The target is an acylphosphatase from Bacteria candidate phyla.

Target sequence: MKTYEILVKGYVQGVGFRYFVQRLAKKIGVKGYVKNLYSGDVLIIAQGENFQLEDFLKRVKTEHPYAEVNEMLIKEIQSSEFDDFTIEY

Starting nanobody (residues numbered sequentially along the chain): QVQLVESGGGSVQAGGSLRLSCAASGQTLLLLLMGWFRQAPGKEREGVAALDTLDGKTYYADSVKGRFTVSLDNAKNTVYLQMNSLKPEDTALYYCAAAQLFTIRPLSPSKYEYWGQGTQVTVSA

Predicted structure:
């Protein structure tokens, strides 16, 4: 089980992206949270098994019909366990 | 944290083929952007090919499209550059590079944080 910090850059706010990320995470079984940043970026903290995290990242990159994901910067971090996937403000 | 070692360079005549290898250690290739770059004497380093290890998508400079193929062997943590129909203008020092990111500009050297030491490719007329 690993925890990734993911910084998503592009046209990713104001298009329902956080709700899409939350639904996707719950479907796959990924825990953590998603948050809009004042920069216009989206921060995702994602925790799960390797196969869950790989599937999650692939779909976050490609599957929202209106977002434009231009970059995702990925860093493994240490974290306590999460038991849900939430939207944080 | 990623160490990259290139091999497979050498001398060939125009029209020939070479296969470059880049062995990676320290992190899994499945989560990395992997790129091949080259630098001829007196020129800037330029992007040749890249592979997004997450979804398998590949990218090529126009000058090599149709002649070069990038691929990944997960079992060996090794990325390859198959170079066919080589031309004298392909002569350069070839570098493998890696990053923990997705970007729409994967042939830009500024996006990469880990670099190999390079392997020479020389194509004679």
């Amino acid at each position: 089980m690993k925890t990734y910090e993911i910084l998503v850059k592009g046209y990713v706010q104001g298009v329902g992206f956080r709700y899409f990320v939350q639904r996707l995470a719950k479907k796959i079984g990924v825990k953590g949270y998603v948050k809009n940043l004042y920069s216009g970026d989206v921060l995702i903290i994602a925790q799960g098994e390797n196969f869950q995290l790989e599937d999650f990242l692939k779909r976050v990159k490609t599957e929202h019909p209106y977002a434009e994901v231009n970059e995702m910067l990925i860093k493994e971090i240490q974290s306590s366990e999460f038991d849900d996937f939430t939207i944080e403000y | 944290q990623v160490q990259l070692v290139e091999s497979g360079g050498g001398s060939v005549q125009a029209g020939g083929s070479l296969r470059l290898s880049c062995a990676a250690s320290g992190q899994t290739l499945l989560l990395l952007l992997m790129g091949w770059f080259r630098q001829a004497p007196g020129k800037e380093r330029e992007g040749v090919a890249a592979l997004d290890t997450l979804d398998g998508k590949t990218y090529y400079a126009d000058s090599v499209k149709g002649r070069f193929t990038v691929s990944l062997d997960n079992a060996k943590n090794t990325v390859y550059l198959q170079m066919n129909s080589l031309k004298p203008e392909d002569t350069a020092l070839y570098y493998c590079a890696a990053a923990q990111l997705f970007t729409i500009r994967p042939l830009s050297p500024s996006k990469y944080e880990y670099w190999g030491q390079g392997t020479q490719v020389t194509v004679s007329a």

Every structure and ranking here is a computed prediction, and no affinity has been measured.

Q: How does the nanobody fare with Q100E and F102Y, both in CDR3?

A: The mutant ranks lower than the starting design, which stays the baseline. Glu100 keeps the backbone hydrogen bond that Gln100 makes with the target's Ile74. Tyr102 still bonds to the target's Met72 backbone, but loses the packing Phe102 has against Val69 and Glu71. The binder's Thr103 also loses its hydrogen bond to that glutamate. Either mutation, or both, could be responsible.

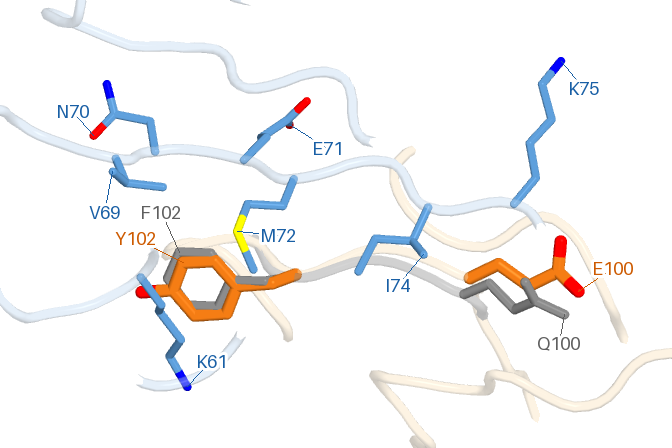
F102Y and Q100E beside target Lys61, Val69 to Met72, Ile74 and Lys75, with old side chains gray, new ones orange and target residues blue. Only one of the repeated predictions is pictured each time, with dashes for its possible hydrogen bonds; a bond that most other predictions lack is treated as absent in the text.

Q: What does Q100H do on its own?

A: It ranks higher and becomes the baseline. His100 keeps the backbone bond to the target's Ile74. The binder's Phe102 gains packing on Ile74 while leaving the target's Lys61, and binder Leu30 and Leu54 ease away from target Glu54. Histidine adds no contact itself, so it may act by influencing how the loop sits.

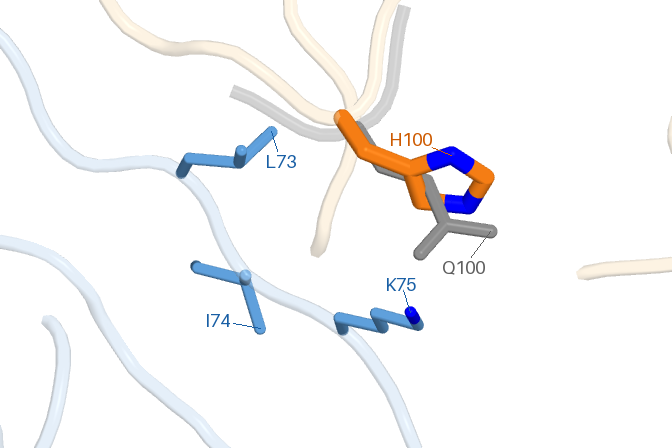
Q100H beside target Leu73, Ile74 and Lys75.

Q: What happens one residue further along CDR3, with L101S?

A: The design ranks far lower. The binder's Leu101 lies against Glu71 and Leu73 on a target strand. Serine still touches Glu71 and adds a hydrogen bond to it, but no longer reaches Leu73. An exposed polar bond is probably a poor trade for leucine's nonpolar cover.

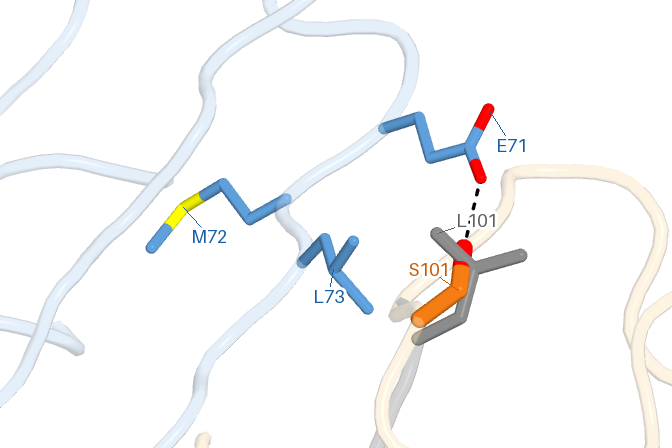
L101S with target Glu71, Met72 and Leu73.

Q: How does L30Y, in CDR1, compare with the baseline?

A: It ranks lower. The binder's Leu30 only grazes Glu54 on a target helix, whereas tyrosine packs against the target's Asn50 and Glu54 and hydrogen-bonds to both. Meanwhile, binder Leu101 loses target Glu71, and binder Phe102 trades target Ile74 for Lys61 and Glu71. Making room for the ring may shift the pose at a cost the new bonds do not repay.

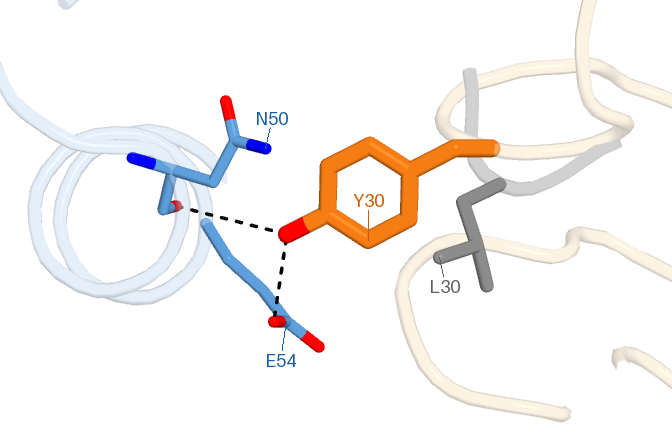
L30Y near target Asn50 and Glu54, with the old binder laid onto the new pose.

Q: What comes of pairing L54V in CDR2 with T103S in CDR3?

A: This mutant ranks far lower, and the complex can no longer be modelled with confidence. In the baseline, binder Leu54 rests on the target helix at Leu57 and Lys58, and binder Thr103 rests on target Glu71. Each mutation removes a carbon from a packing side chain, but their effects cannot be separated.

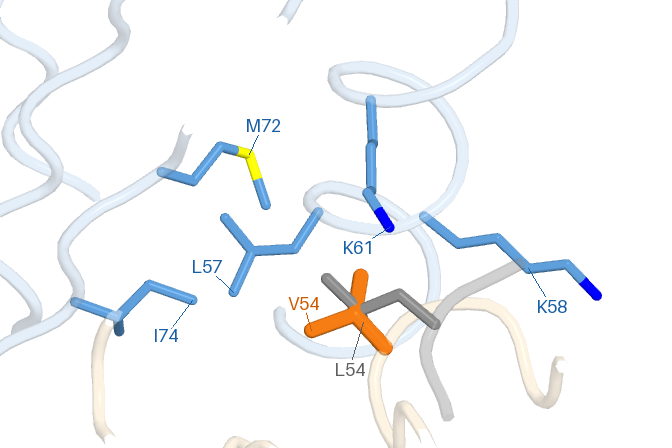
L54V among target Leu57, Lys58, Lys61, Met72 and Ile74.

Q: How is an aromatic ring received at position 101, in L101F?

A: The ranking is far lower. Phenylalanine touches the target's Glu71 and Leu73, just as leucine does. Around it, binder Phe102 moves from target Ile74 to Lys61, and binder Leu30 replaces Leu31 on target Tyr4. These shifts hardly explain so large a drop, though they suggest that shape matters here as well as hydrophobicity.

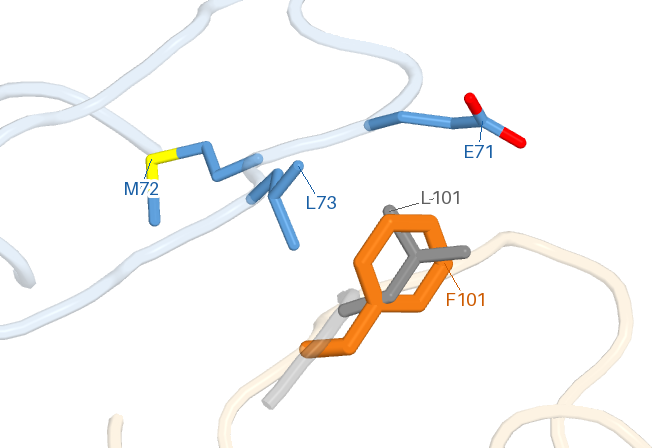
L101F next to target Glu71, Met72 and Leu73.

Q: Where do D55G in CDR2 and L101N in CDR3 leave the design?

A: Far lower than the baseline. Glycine gives up the salt bridge between binder Asp55 and target Lys61. Asn101 keeps contact with the target's Leu73 and hydrogen-bonds to the Ile74 backbone, but leaves Glu71. Both the lost charge pair and the lost leucine are plausible causes.

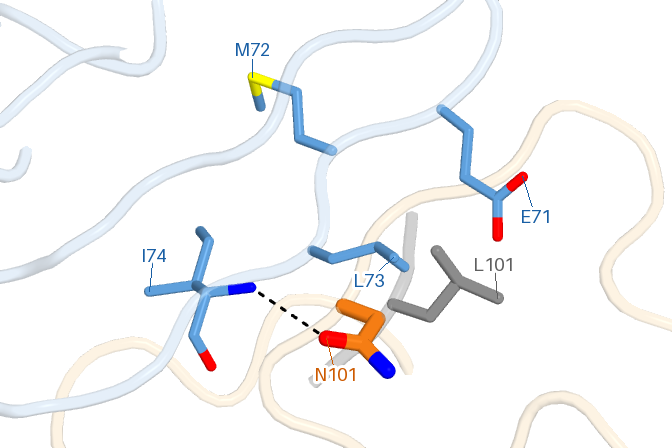
L101N alongside target Glu71, Met72, Leu73 and Ile74.

Q: What about D55V combined with T103Q?

A: The pair ranks far lower and yields no reliable binding pose. Valine cannot make the salt bridge from binder Asp55 to target Lys61, and glutamine puts a longer, more flexible side chain where binder Thr103 meets target Glu71. Without a pose or the single mutants, the cause remains open.

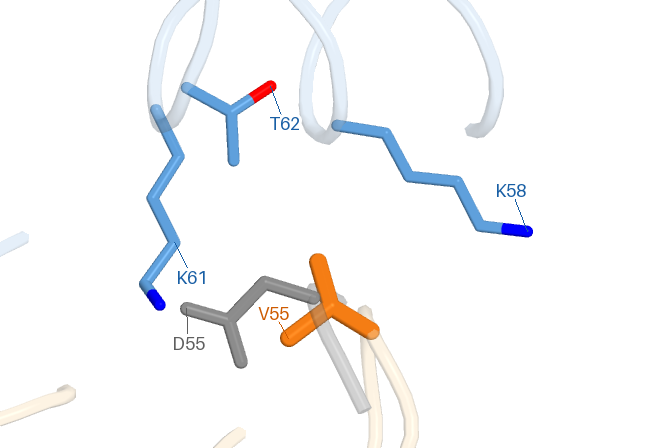
D55V near target Lys58, Lys61 and Thr62.

Q: What is the effect of F102L in CDR3?

A: The mutant ranks lower. Leu102 preserves the backbone bond to the target's Met72, but its side chain touches Lys61 instead of Ile74, which the binder's Leu32 now contacts. A broad aromatic ring may fill this space between the target's helix and strand better than leucine does.

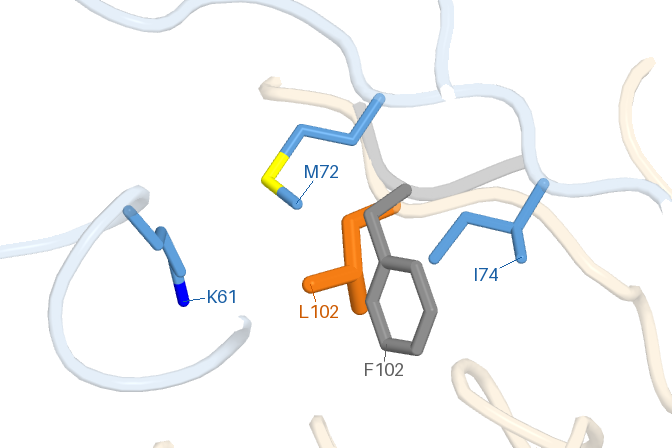
F102L with target Lys61, Met72 and Ile74.

Q: How does I104T, also in CDR3, turn out?

A: Lower than the baseline. The binder's Ile104 both packs against the target's Asn70 and forms a backbone hydrogen bond with it. Threonine keeps the bond and loses the packing. With no other contacts changing, the larger nonpolar side chain appears to add something beyond the backbone pairing.

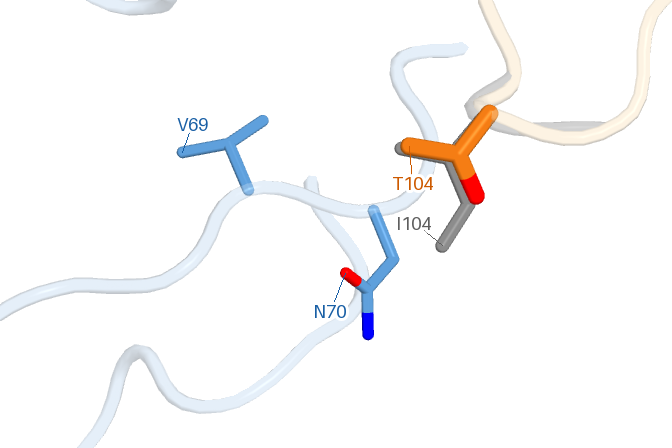
I104T beside target Val69 and Asn70.

Q: What follows from placing an acid in CDR2, with L54D?

A: The design ranks far lower, and its placement on the target becomes uncertain. Aspartate might seem suited to the target's nearby Lys58 and Lys61. However, binder Leu54 packs on target Leu57 as well as Lys58, and a short, charged side chain is probably costly against that nonpolar surface.

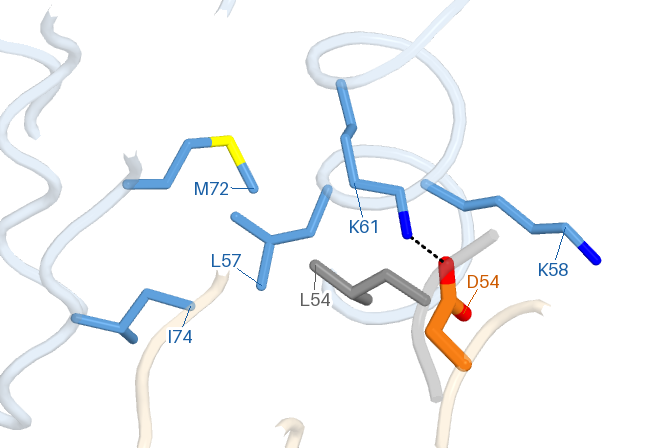
L54D among target Leu57, Lys58, Lys61, Met72 and Ile74.

Q: And L54F, at the same position?

A: It ranks lower, though the drop is smaller than with aspartate. Phenylalanine retains the contacts with the target's Leu57 and Lys58. CDR1 rearranges, however, while binder Leu101 loses target Glu71 and binder Phe102 loses target Ile74. The site seems to suit a hydrophobe of about leucine's size.

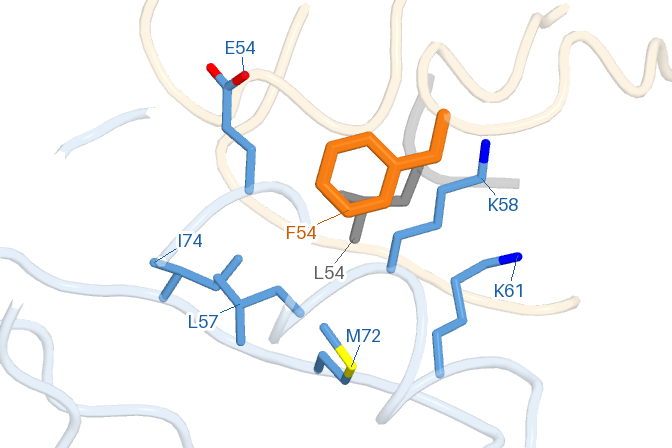
L54F with target Glu54, Leu57, Lys58, Lys61, Met72 and Ile74.

Q: How does H100R compare?

A: Arginine ranks lower than histidine. The backbone bond to the target's Ile74 persists, as it does with glutamine and glutamate, and the positive charge finds no salt bridge. Binder Phe102 shifts from target Ile74 to Lys61 and Asn70, and binder Leu101 leaves target Glu71. Again, this side chain seems to act through its neighbors.

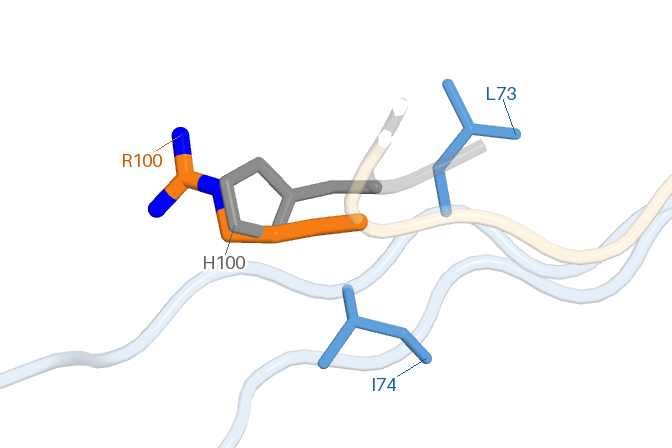
H100R beside target Leu73 and Ile74.

Q: What results when L29G in CDR1 is combined with F102Y?

A: The mutant ranks higher, and both mutations join His100 in the baseline. Binder residue 29 has no stable target contact before or after, but the adjacent Leu30 now packs on the target's Tyr4, Glu54 and Ile74, while Leu31 leaves Tyr4. Tyr102 gives up target Ile74, covers Lys61, Val69, Glu71 and Met72, and keeps the Met72 backbone bond.

Glycine may let CDR1 settle differently, but neither mutation can be credited alone. F102Y also appears in the lower-ranked mutant with Q100E, so its partners seem to matter.

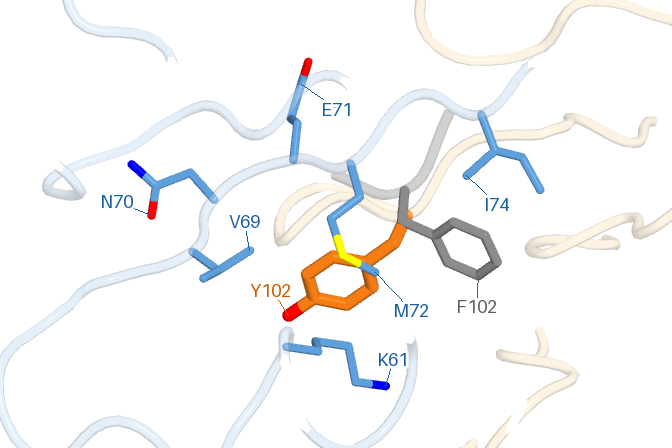
F102Y amid target Lys61, Val69 to Met72, and Ile74.

Q: What does Y102R do to this baseline?

A: It ranks far lower, with no dependable model of the complex. Arginine could in principle pair with the target's Glu71, but it removes the ring lying against Val69 and Met72 and brings positive charge near Lys61. Taken with F102L, this suggests a preference for an aromatic residue.

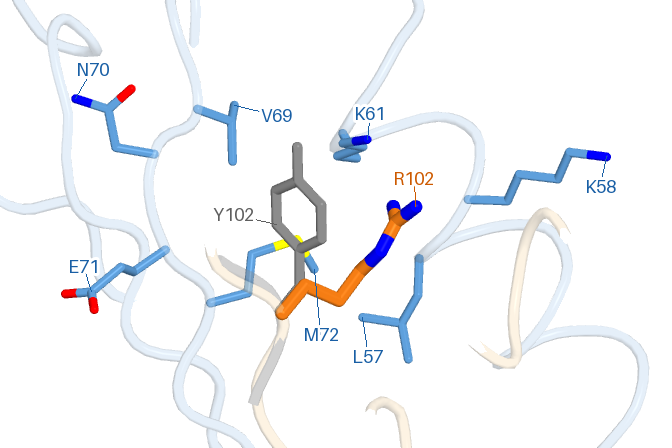
Y102R near target Leu57, Lys58, Lys61 and Val69 to Met72.

Q: How does the mutant L101Q fare?

A: It ranks lower. Glutamine touches the target's Leu73 as leucine does, but the binder's Thr103 loses both its hydrogen bond and its packing with target Glu71. Leucine may offer a better nonpolar fit while also helping to hold the nearby loop in place.

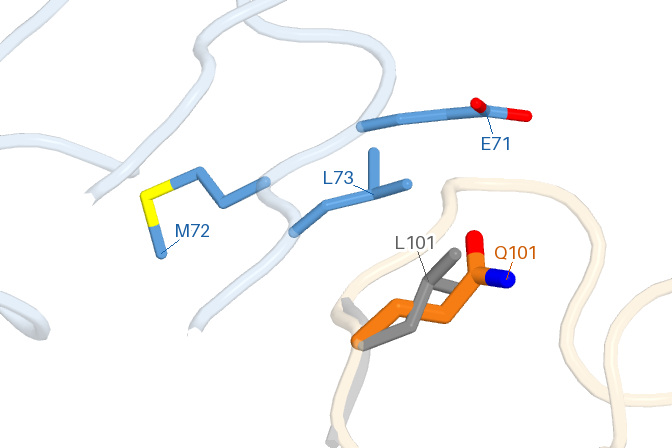
L101Q beside target Glu71, Met72 and Leu73.

Q: What happens when CDR1 takes L30I?

A: The design ranks higher, and Ile30 is carried forward. Isoleucine keeps leucine's contacts with the target's Tyr4, Glu54 and Ile74 and also reaches Leu57. The two side chains are equal in size, so the different branching probably fits this largely hydrophobic patch between helix and sheet more closely.

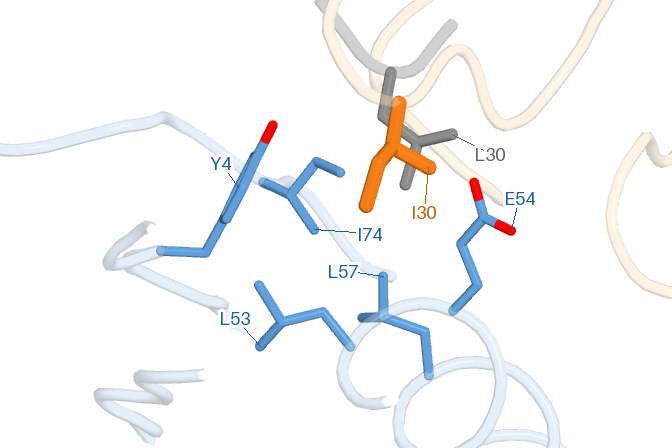
L30I with target Tyr4, Leu53, Glu54, Leu57 and Ile74.

Q: What is the outcome of D52F in CDR2?

A: It ranks higher and becomes the baseline. The salt bridge from binder Asp52 to target Lys61 gives way to phenylalanine packing on the same lysine. Binder Asp55 gains contact with target Lys58, while binder Tyr102 loses target Val69 and Glu71. Lysine has a long hydrocarbon stem, and covering it may be worth more here than pairing with its charge.

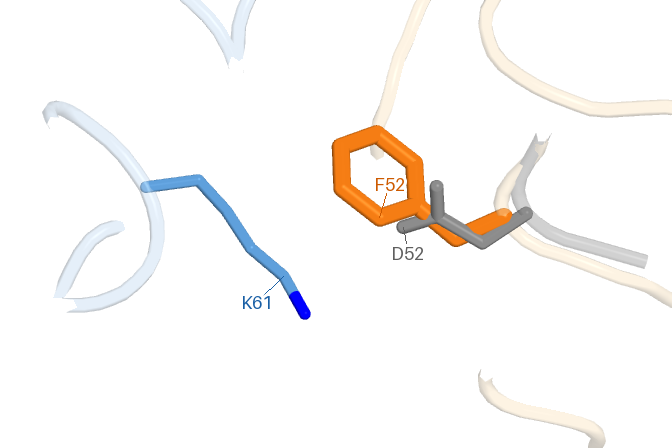
D52F next to target Lys61.

Q: What does adding a methyl group in CDR1, with G29A, do?

A: The mutant ranks far lower, so glycine stays. Binder residue 29 goes from brushing the target's Tyr4 to brushing Lys2. Its neighbor Ile30 loses the target's Glu54 and Leu57 and picks up Lys75. Glycine may allow a backbone shape that seats Ile30 against the helix, one that alanine and the original leucine adopt less readily.

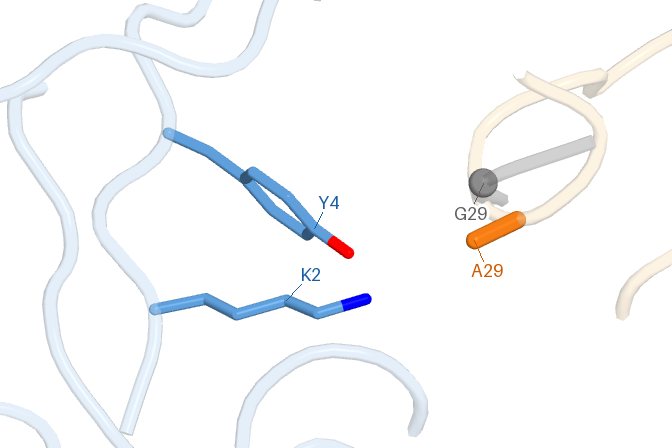
G29A near target Lys2 and Tyr4.

The best design overall carries L29G, L30I, D52F, Q100H and F102Y. It ranks far higher than the starting nanobody, and its interface is predicted with confidence.

Final sequence: QVQLVESGGGSVQAGGSLRLSCAASGQTGILLLMGWFRQAPGKEREGVAALFTLDGKTYYADSVKGRFTVSLDNAKNTVYLQMNSLKPEDTALYYCAAAHLYTIRPLSPSKYEYWGQGTQVTVSA

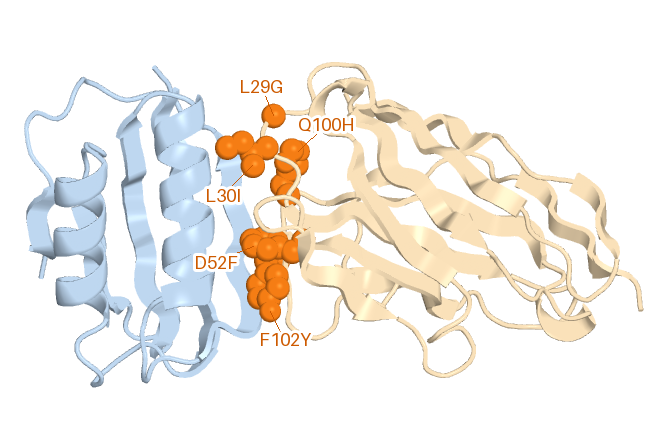
The whole final complex, with the target pale blue, the binder pale orange and side chains that differ from the start as orange spheres.

Against this target, the predictions favor a CDR3 that runs along the strand, with backbone hydrogen bonds from binder positions 100, 102 and 104 to target Ile74, Met72 and Asn70. Side chains still matter: histidine is preferred at 100, leucine at 101 over target Leu73, an aromatic ring at 102 by target Lys61 and Met72, and isoleucine at 104. Binder Thr103 and Lys111 supply a hydrogen bond and a salt bridge to target Glu71, though neither is tested alone.

Toward the helix, they favor well-fitted nonpolar side chains: binder Ile30 among target Tyr4, Glu54, Leu57 and Ile74, with glycine just before it; Leu54 on target Leu57 and Lys58; and Phe52 on target Lys61. Binder Asp55 is retained, although it is only ever replaced alongside another mutation.

The predictions disfavor charge at binder positions 54 and 102, arginine at 100, polar replacements at 101 and 104, aromatic rings at 30, 54 and 101, and alanine at 29. In these models, close packing tends to count for more than an extra side-chain hydrogen bond or salt bridge.